Designing a minibinder for bacterial ribosome hibernation promoting factor

Ribosome hibernation promoting factor helps bacteria hold their ribosomes in an inactive state.

Target sequence: MQIEVSFKRMEQSDALRSYVDEKLSKVLRPLMDPVSAQVVLHVEKYRHIAKVTVAANGIIIKGKEETNDMYSSIDLVLDKLDRQVKKYREKIQSRGDRDAVRVFKASHKIIHDAAEPEKAHEIIQQKEIILKPITVDEAVMQMELMNKSFLLFNNANSSELNVIYVRDDGHYGLIEPRMQD

The starting minibinder, 70 residues long: GKKLLEELTLEIFNENGKEVARQTARLYREDGKITGSMEGEAKDPKYKKYFELLSEVAKLFLKEKKKEYQ

The two are predicted to dock like this:
Amino acid sequence: MQIEVSFKRMEQSDALRSYVDEKLSKVLRPLMDPVSAQVVLHVEKYRHIAKVTVAANGIIIKGKEETNDMYSSIDLVLDKLDRQVKKYREKIQSRGDRDAVRVFKASHKIIHDAAEPEKAHEIIQQKEIILKPITVDEAVMQMELMNKSFLLFNNANSSELNVIYVRDDGHYGLIEPRMQD
Amino acid sequence: GKKLLEELTLEIFNENGKEVARQTARLYREDGKITGSMEGEAKDPKYKKYFELLSEVAKLFLKEKKKEYQ
């Protein structure tokens, strides 16, 4: 977890930095690593502005509040973020019911010439895998990095298993599951 | 006859460890030709969408392998 606090048009404050670090860490604790946050504390006349941007697990959560007191502005923006984090966690938990797809297993066998029946065959077995949600852009990047022509993944936007693949024309195709009529 | 070259078995499980869908793709050589077959099922009609997804993966696998063996 990485939290960066910046001060604009105001003196730096170890007290404010410590307050933000302590409170925001608690708000962000339910999120799975990697988690990063950027906090900007800004004073303009009597306006005390607290702006927070959190990046975690392919999502971005933002908040901005202002009052006439910086501690109050921080409290308000953190309450807002706490509700957004809680909402995100509830969405994940609702998809984790007992009928939800959690594990993908693959077994790949390559069979050599029968003339050598006792020779060891290459067997590639992927054990139980929990599919973390990723975006289509991330799936494309992973597929290219692994030099694969297709990839099964959990689509972060739809919360469904999808397949991305390379078409014969060089463009990418996306297969999404649906119920047949 | 028919000589098995490669086999890919794909399985999806729920949180209780029960199989919900399965698809197997097999690649054969017969009389110099490369052919493929698929056999699979959804364990319940509500999982048919996952079986269909595995079937698409199996088709992509067979397409790629046919190119490799030609």

The site is a sheet in the target's C-terminal half. The binder's first strand pairs with the target's Arg102 to Ile111, while its helix lies across Phe150, Val163 and Ile175. Every structure and binding effect here is computed, not measured. Each candidate carries one binder mutation and is compared with the baseline, the best design so far.

Candidate 1. What does Glu11 to Gln do? This strand residue makes a backbone hydrogen bond with target Lys105. Result: predicted affinity is essentially unchanged. Gln keeps the bond, which needs no particular side chain, although some neighboring contacts with target Val101 and Arg102 drop away.

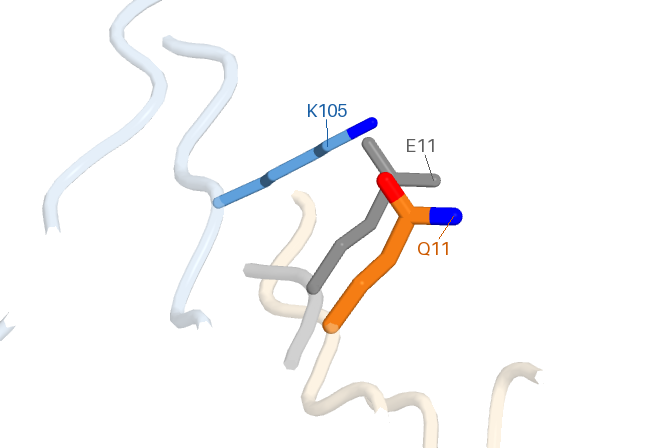
Glu11 to Gln beside target Lys105, with the old side chain gray, the new one orange and target residues blue. Dashes in these pictures mark polar contacts in a single prediction; the text counts only contacts that most of the models share.

Candidate 2. How about Lys3 to Val? Near the start of the strand, Lys3 forms a salt bridge with target Asp113. Result: predicted binding holds steady. Val makes no lasting target contact, suggesting that this peripheral charge pair contributes little.

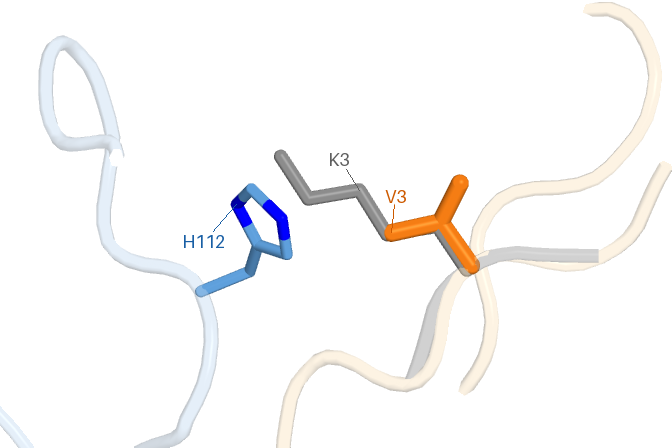
Lys3 to Val near target His112, with the old binder overlaid on the new pose.

Candidate 3. What happens with Lys49 to Asp? This helix lysine pairs with target Glu160 and rests against Pro177, Arg178 and Met179. Result: there is little change in predicted affinity. Asp still touches Pro177 and pairs with target Arg98 instead, so one salt bridge may substitute for another.

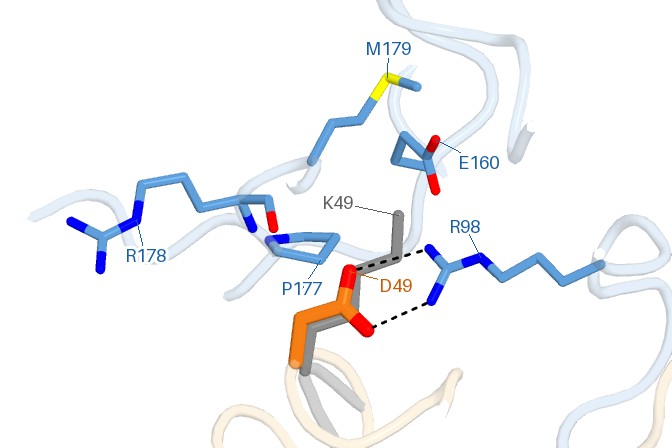
Lys49 to Asp among target Arg98, Glu160, Pro177, Arg178 and Met179.

Candidate 4. Does Asn14 to Asp matter? Asn14 ends the strand, against target Asp99. Result: predicted binding stays level. Asp leaves that partner and only grazes target Ala100 and Arg102, so the original contact seems dispensable.

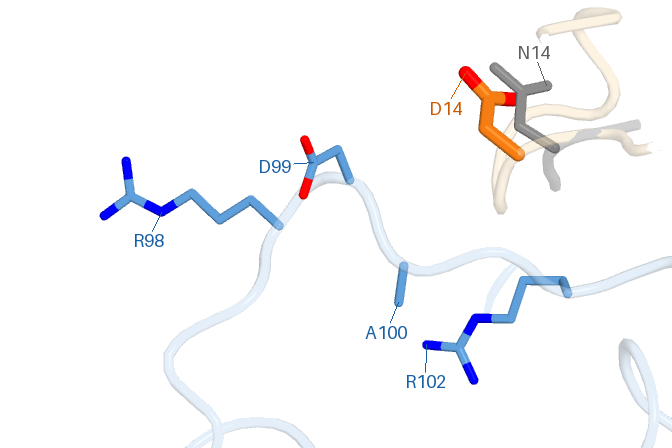
Asn14 to Asp near target Arg98, Asp99, Ala100 and Arg102.

Candidate 5. And Glu15 to Ala? In the following loop, Glu15 lies against target Arg102 and forms a salt bridge with it. Result: predicted affinity is about the same. Ala keeps the contact without the charge, which appears unnecessary.

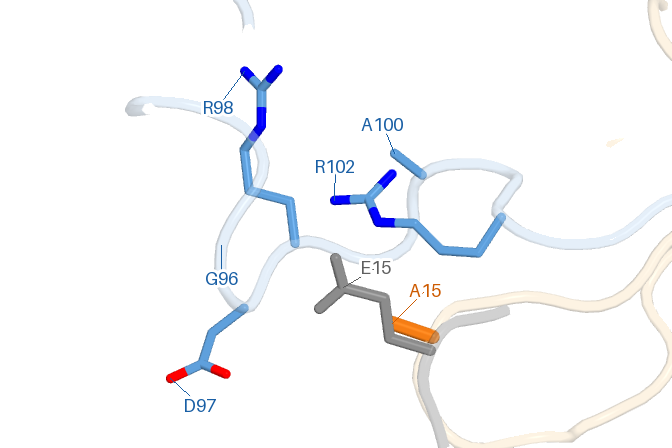
Glu15 to Ala near target Arg102 and the stretch from Gly96 to Ala100.

Candidate 6. What about Leu5 to Trp? The backbone of this strand residue hydrogen-bonds to target Ile111. Result: predicted binding barely moves. Trp preserves the bond and reaches target His112 and Asp113, but these polar loop-end neighbors may offer a large ring little reward.

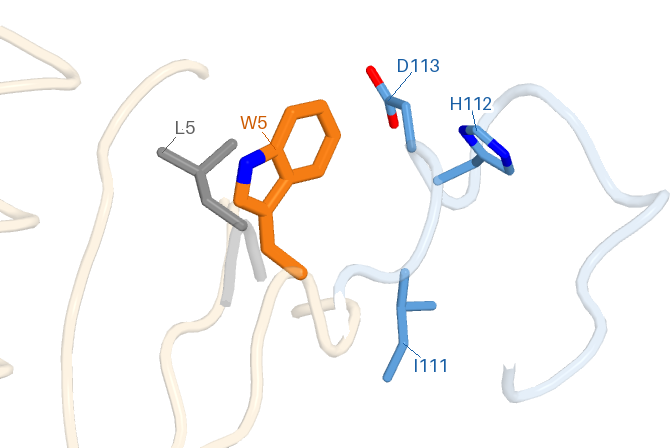
Leu5 to Trp alongside target Ile111, His112 and Asp113.

Candidate 7. How does Val57 to Met fare? From the helix, Val57 touches target Phe150 and Val163. Result: predicted affinity increases greatly, and this becomes the baseline. Met keeps both partners and extends to target Phe104 and Leu152, while binder Phe61 gains contact with Phe150. The longer, flexible side chain probably fills a hydrophobic pocket that Val left partly empty.

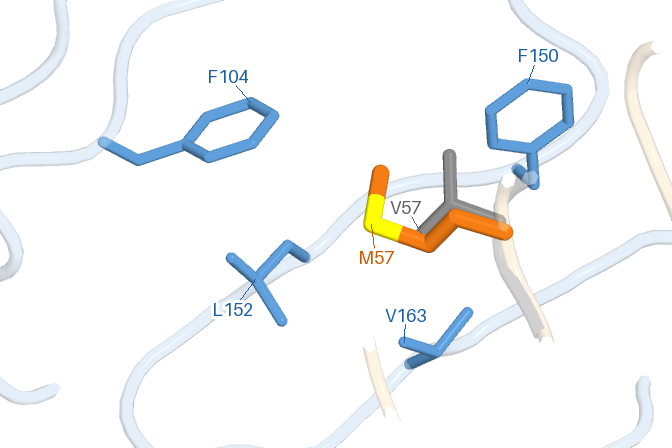
Val57 to Met among target Phe104, Phe150, Leu152 and Val163.

Candidate 8. What follows from Lys49 to Leu? In the current baseline, Lys49 pairs with target Glu160 and touches Pro177. Result: the mutation is predicted to diminish binding. Leu contacts Pro177 and Met179 but cannot form a salt bridge, and binder Leu53 loses target Ile175. Since Asp found a new partner, this position may prefer a charge of either sign, though Asp was tested on the earlier baseline.

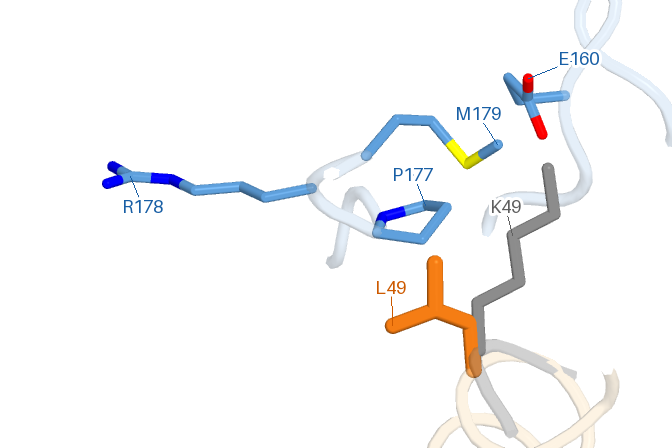
Lys49 to Leu beside target Glu160, Pro177, Arg178 and Met179.

Candidate 9. What is the effect of Leu54 to Trp? This helix leucine sits against target Phe104. Result: predicted affinity decreases sharply. Trp touches Phe104 and Leu152, but binder Leu10 and Met57 both lose Phe104. The bulky ring likely crowds out well-placed neighbors.

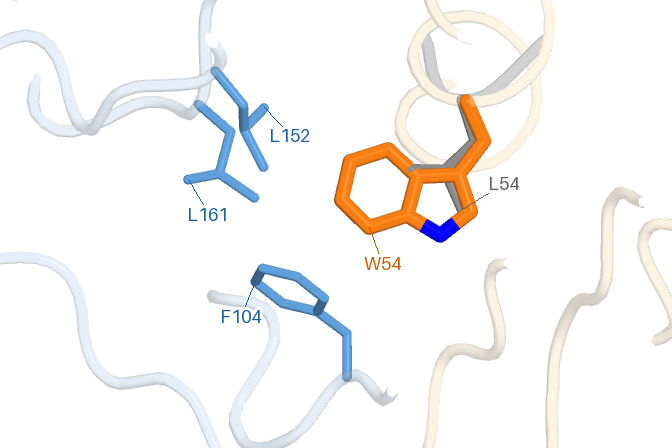
Leu54 to Trp near target Phe104, Leu152 and Leu161.

Candidate 10. How does Tyr50 to Val compare? Tyr50 reaches from the helix to target Val101 and Leu161. Result: predicted affinity decreases. Val retains only Leu161. Despite new contacts elsewhere, it seems too short to cover the surface that the aromatic ring spanned.

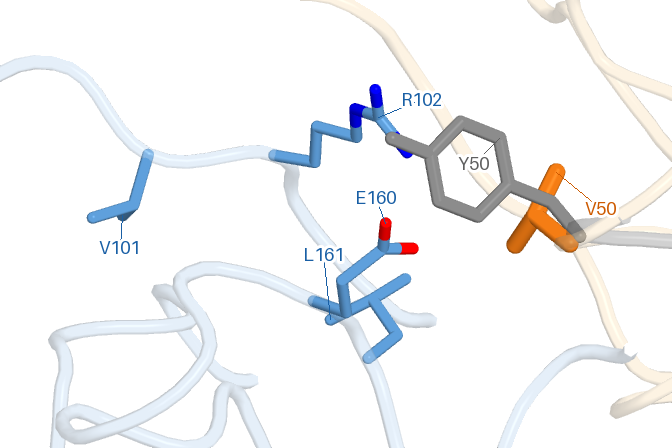
Tyr50 to Val with target Val101, Arg102, Glu160 and Leu161.

Candidate 11. What comes of Leu8 to Ala? On the strand, Leu8 leans against target His108. Result: a large drop in predicted affinity. Ala merely brushes Ser107 and His108, and binder Met57 loses target Phe104. Leucine's bulk may both cover the histidine ring and support the nearby hydrophobic packing.

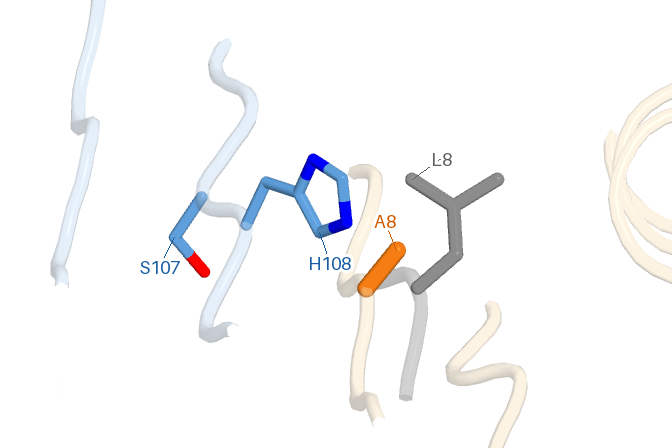
Leu8 to Ala opposite target Ser107 and His108.

Candidate 12. Does Ile12 to Leu make a difference? This strand residue contacts target Val101 and Leu152. Result: the swap is predicted to boost binding, and it joins Met57 in the baseline. Leu keeps Val101 and exchanges Leu152 for Phe104 and Leu161. The two side chains are the same size, so branching farther from the backbone probably gives a better fit.

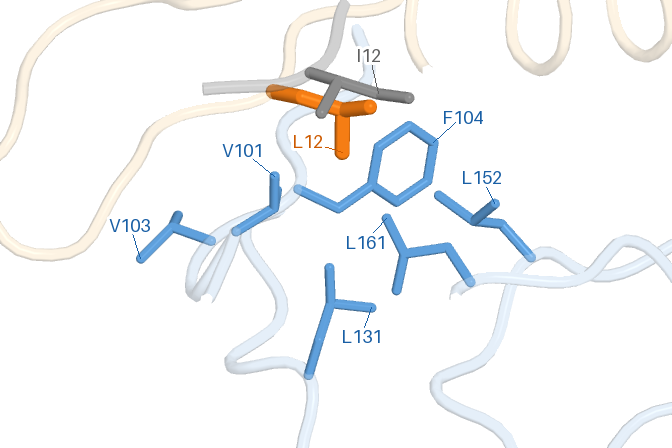
Ile12 to Leu among target Val101, Val103, Phe104, Leu131, Leu152 and Leu161.

Candidate 13. What does Leu60 to Gly bring? This helix residue nestles against target Phe150 and Tyr165. Result: predicted affinity decreases steeply. Gly scarcely reaches Phe150, and binder Leu12, Tyr50 and Leu53 all lose target Leu161. Removing the side chain likely uncovers the aromatic patch, and glycine may also loosen the helix.

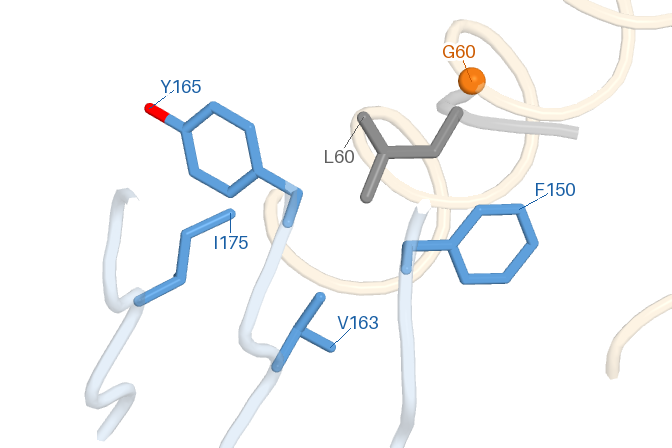
Leu60 to Gly facing target Phe150, Val163, Tyr165 and Ile175.

Candidate 14. What about Glu15 to Val? This loop residue now touches target Arg102 and makes a backbone hydrogen bond with Ala100. Result: predicted binding is much as before. Val keeps both and adds packing against target Arg98 and Ala100, apparently of little value at this edge of the site.

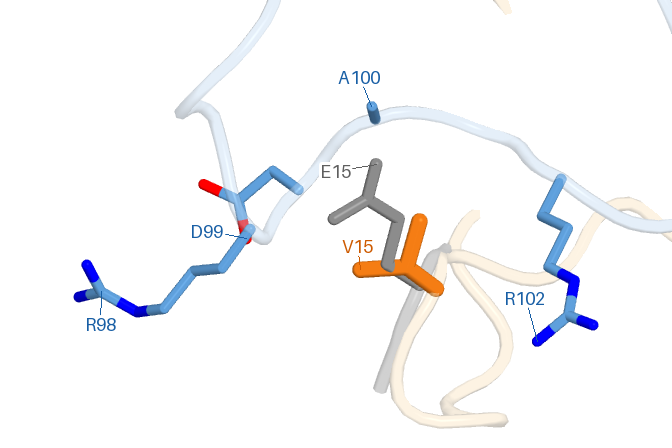
Glu15 to Val near target Arg98, Asp99, Ala100 and Arg102.

Candidate 15. And Glu15 to Ser? The baseline glutamate again starts against target Ala100 and Arg102. Result: no appreciable shift in predicted affinity. Ser keeps the Ala100 bond, gives up Arg102 and hydrogen-bonds to the backbone of target Arg98. With Ala and Val also neutral, side-chain identity seems to matter little here.

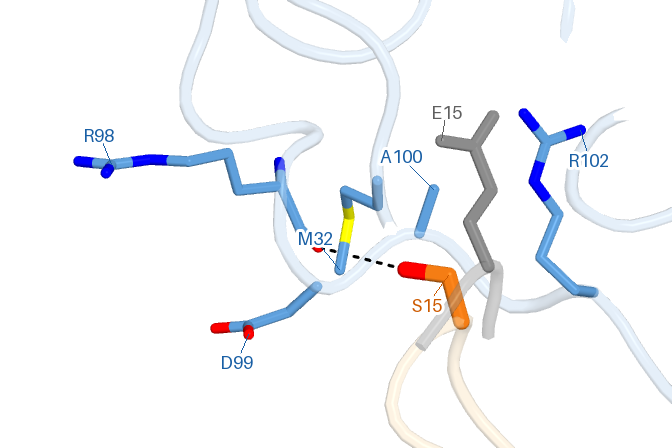
Glu15 to Ser with target Met32, Arg98, Asp99, Ala100 and Arg102.

Candidate 16. What happens with Glu11 to Ala? Glu11 still meets target Lys105 through its backbone. Result: predicted affinity stays put. Like Gln, Ala preserves the hydrogen bond, which suggests that the backbone does the work.

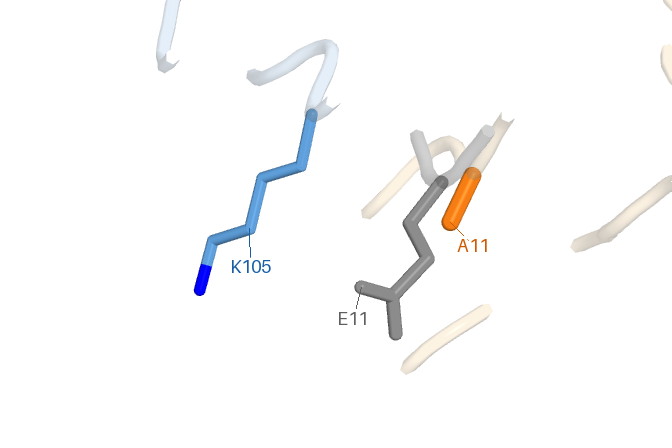
Glu11 to Ala beside target Lys105.

The best design is candidate 12, which combines Val57 to Met with Ile12 to Leu. Its modelled interface is confident, and its predicted affinity is far above that of the start.

Final sequence: GKKLLEELTLELFNENGKEVARQTARLYREDGKITGSMEGEAKDPKYKKYFELLSEMAKLFLKEKKKEYQ

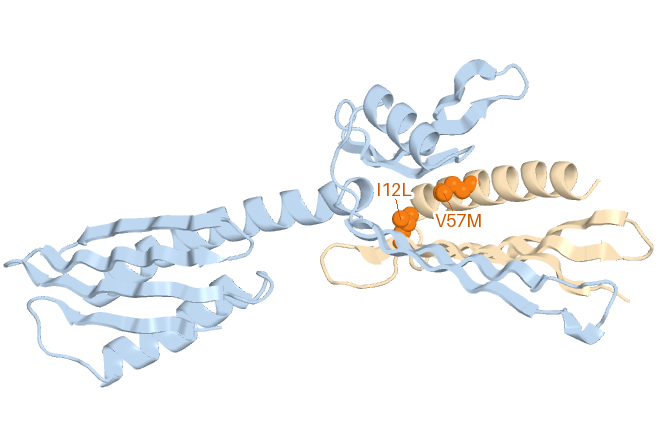
The final complex, with the target pale blue, the binder pale orange and the mutated side chains as orange spheres.

What does this target want? The predictions favor a paired strand backed by closely fitted hydrophobic side chains. On the binder's helix, that means long, flexible Met57 reaching target Phe104, Phe150, Leu152 and Val163, Leu60 against Phe150 and Tyr165, and a large residue such as Tyr50 spanning Val101 and Leu161. On its strand, they favor Leu8 against target His108 and Leu12 against Val101, Phe104 and Leu161.

Binder positions 3, 5, 11, 14 and 15 tolerate the substitutions tried, and position 49 appears best left charged. The predictions argue against shrinking the side chains at 8, 50 or 60, or putting a bulky ring at 54, where added contact seems to come at the expense of its neighbors.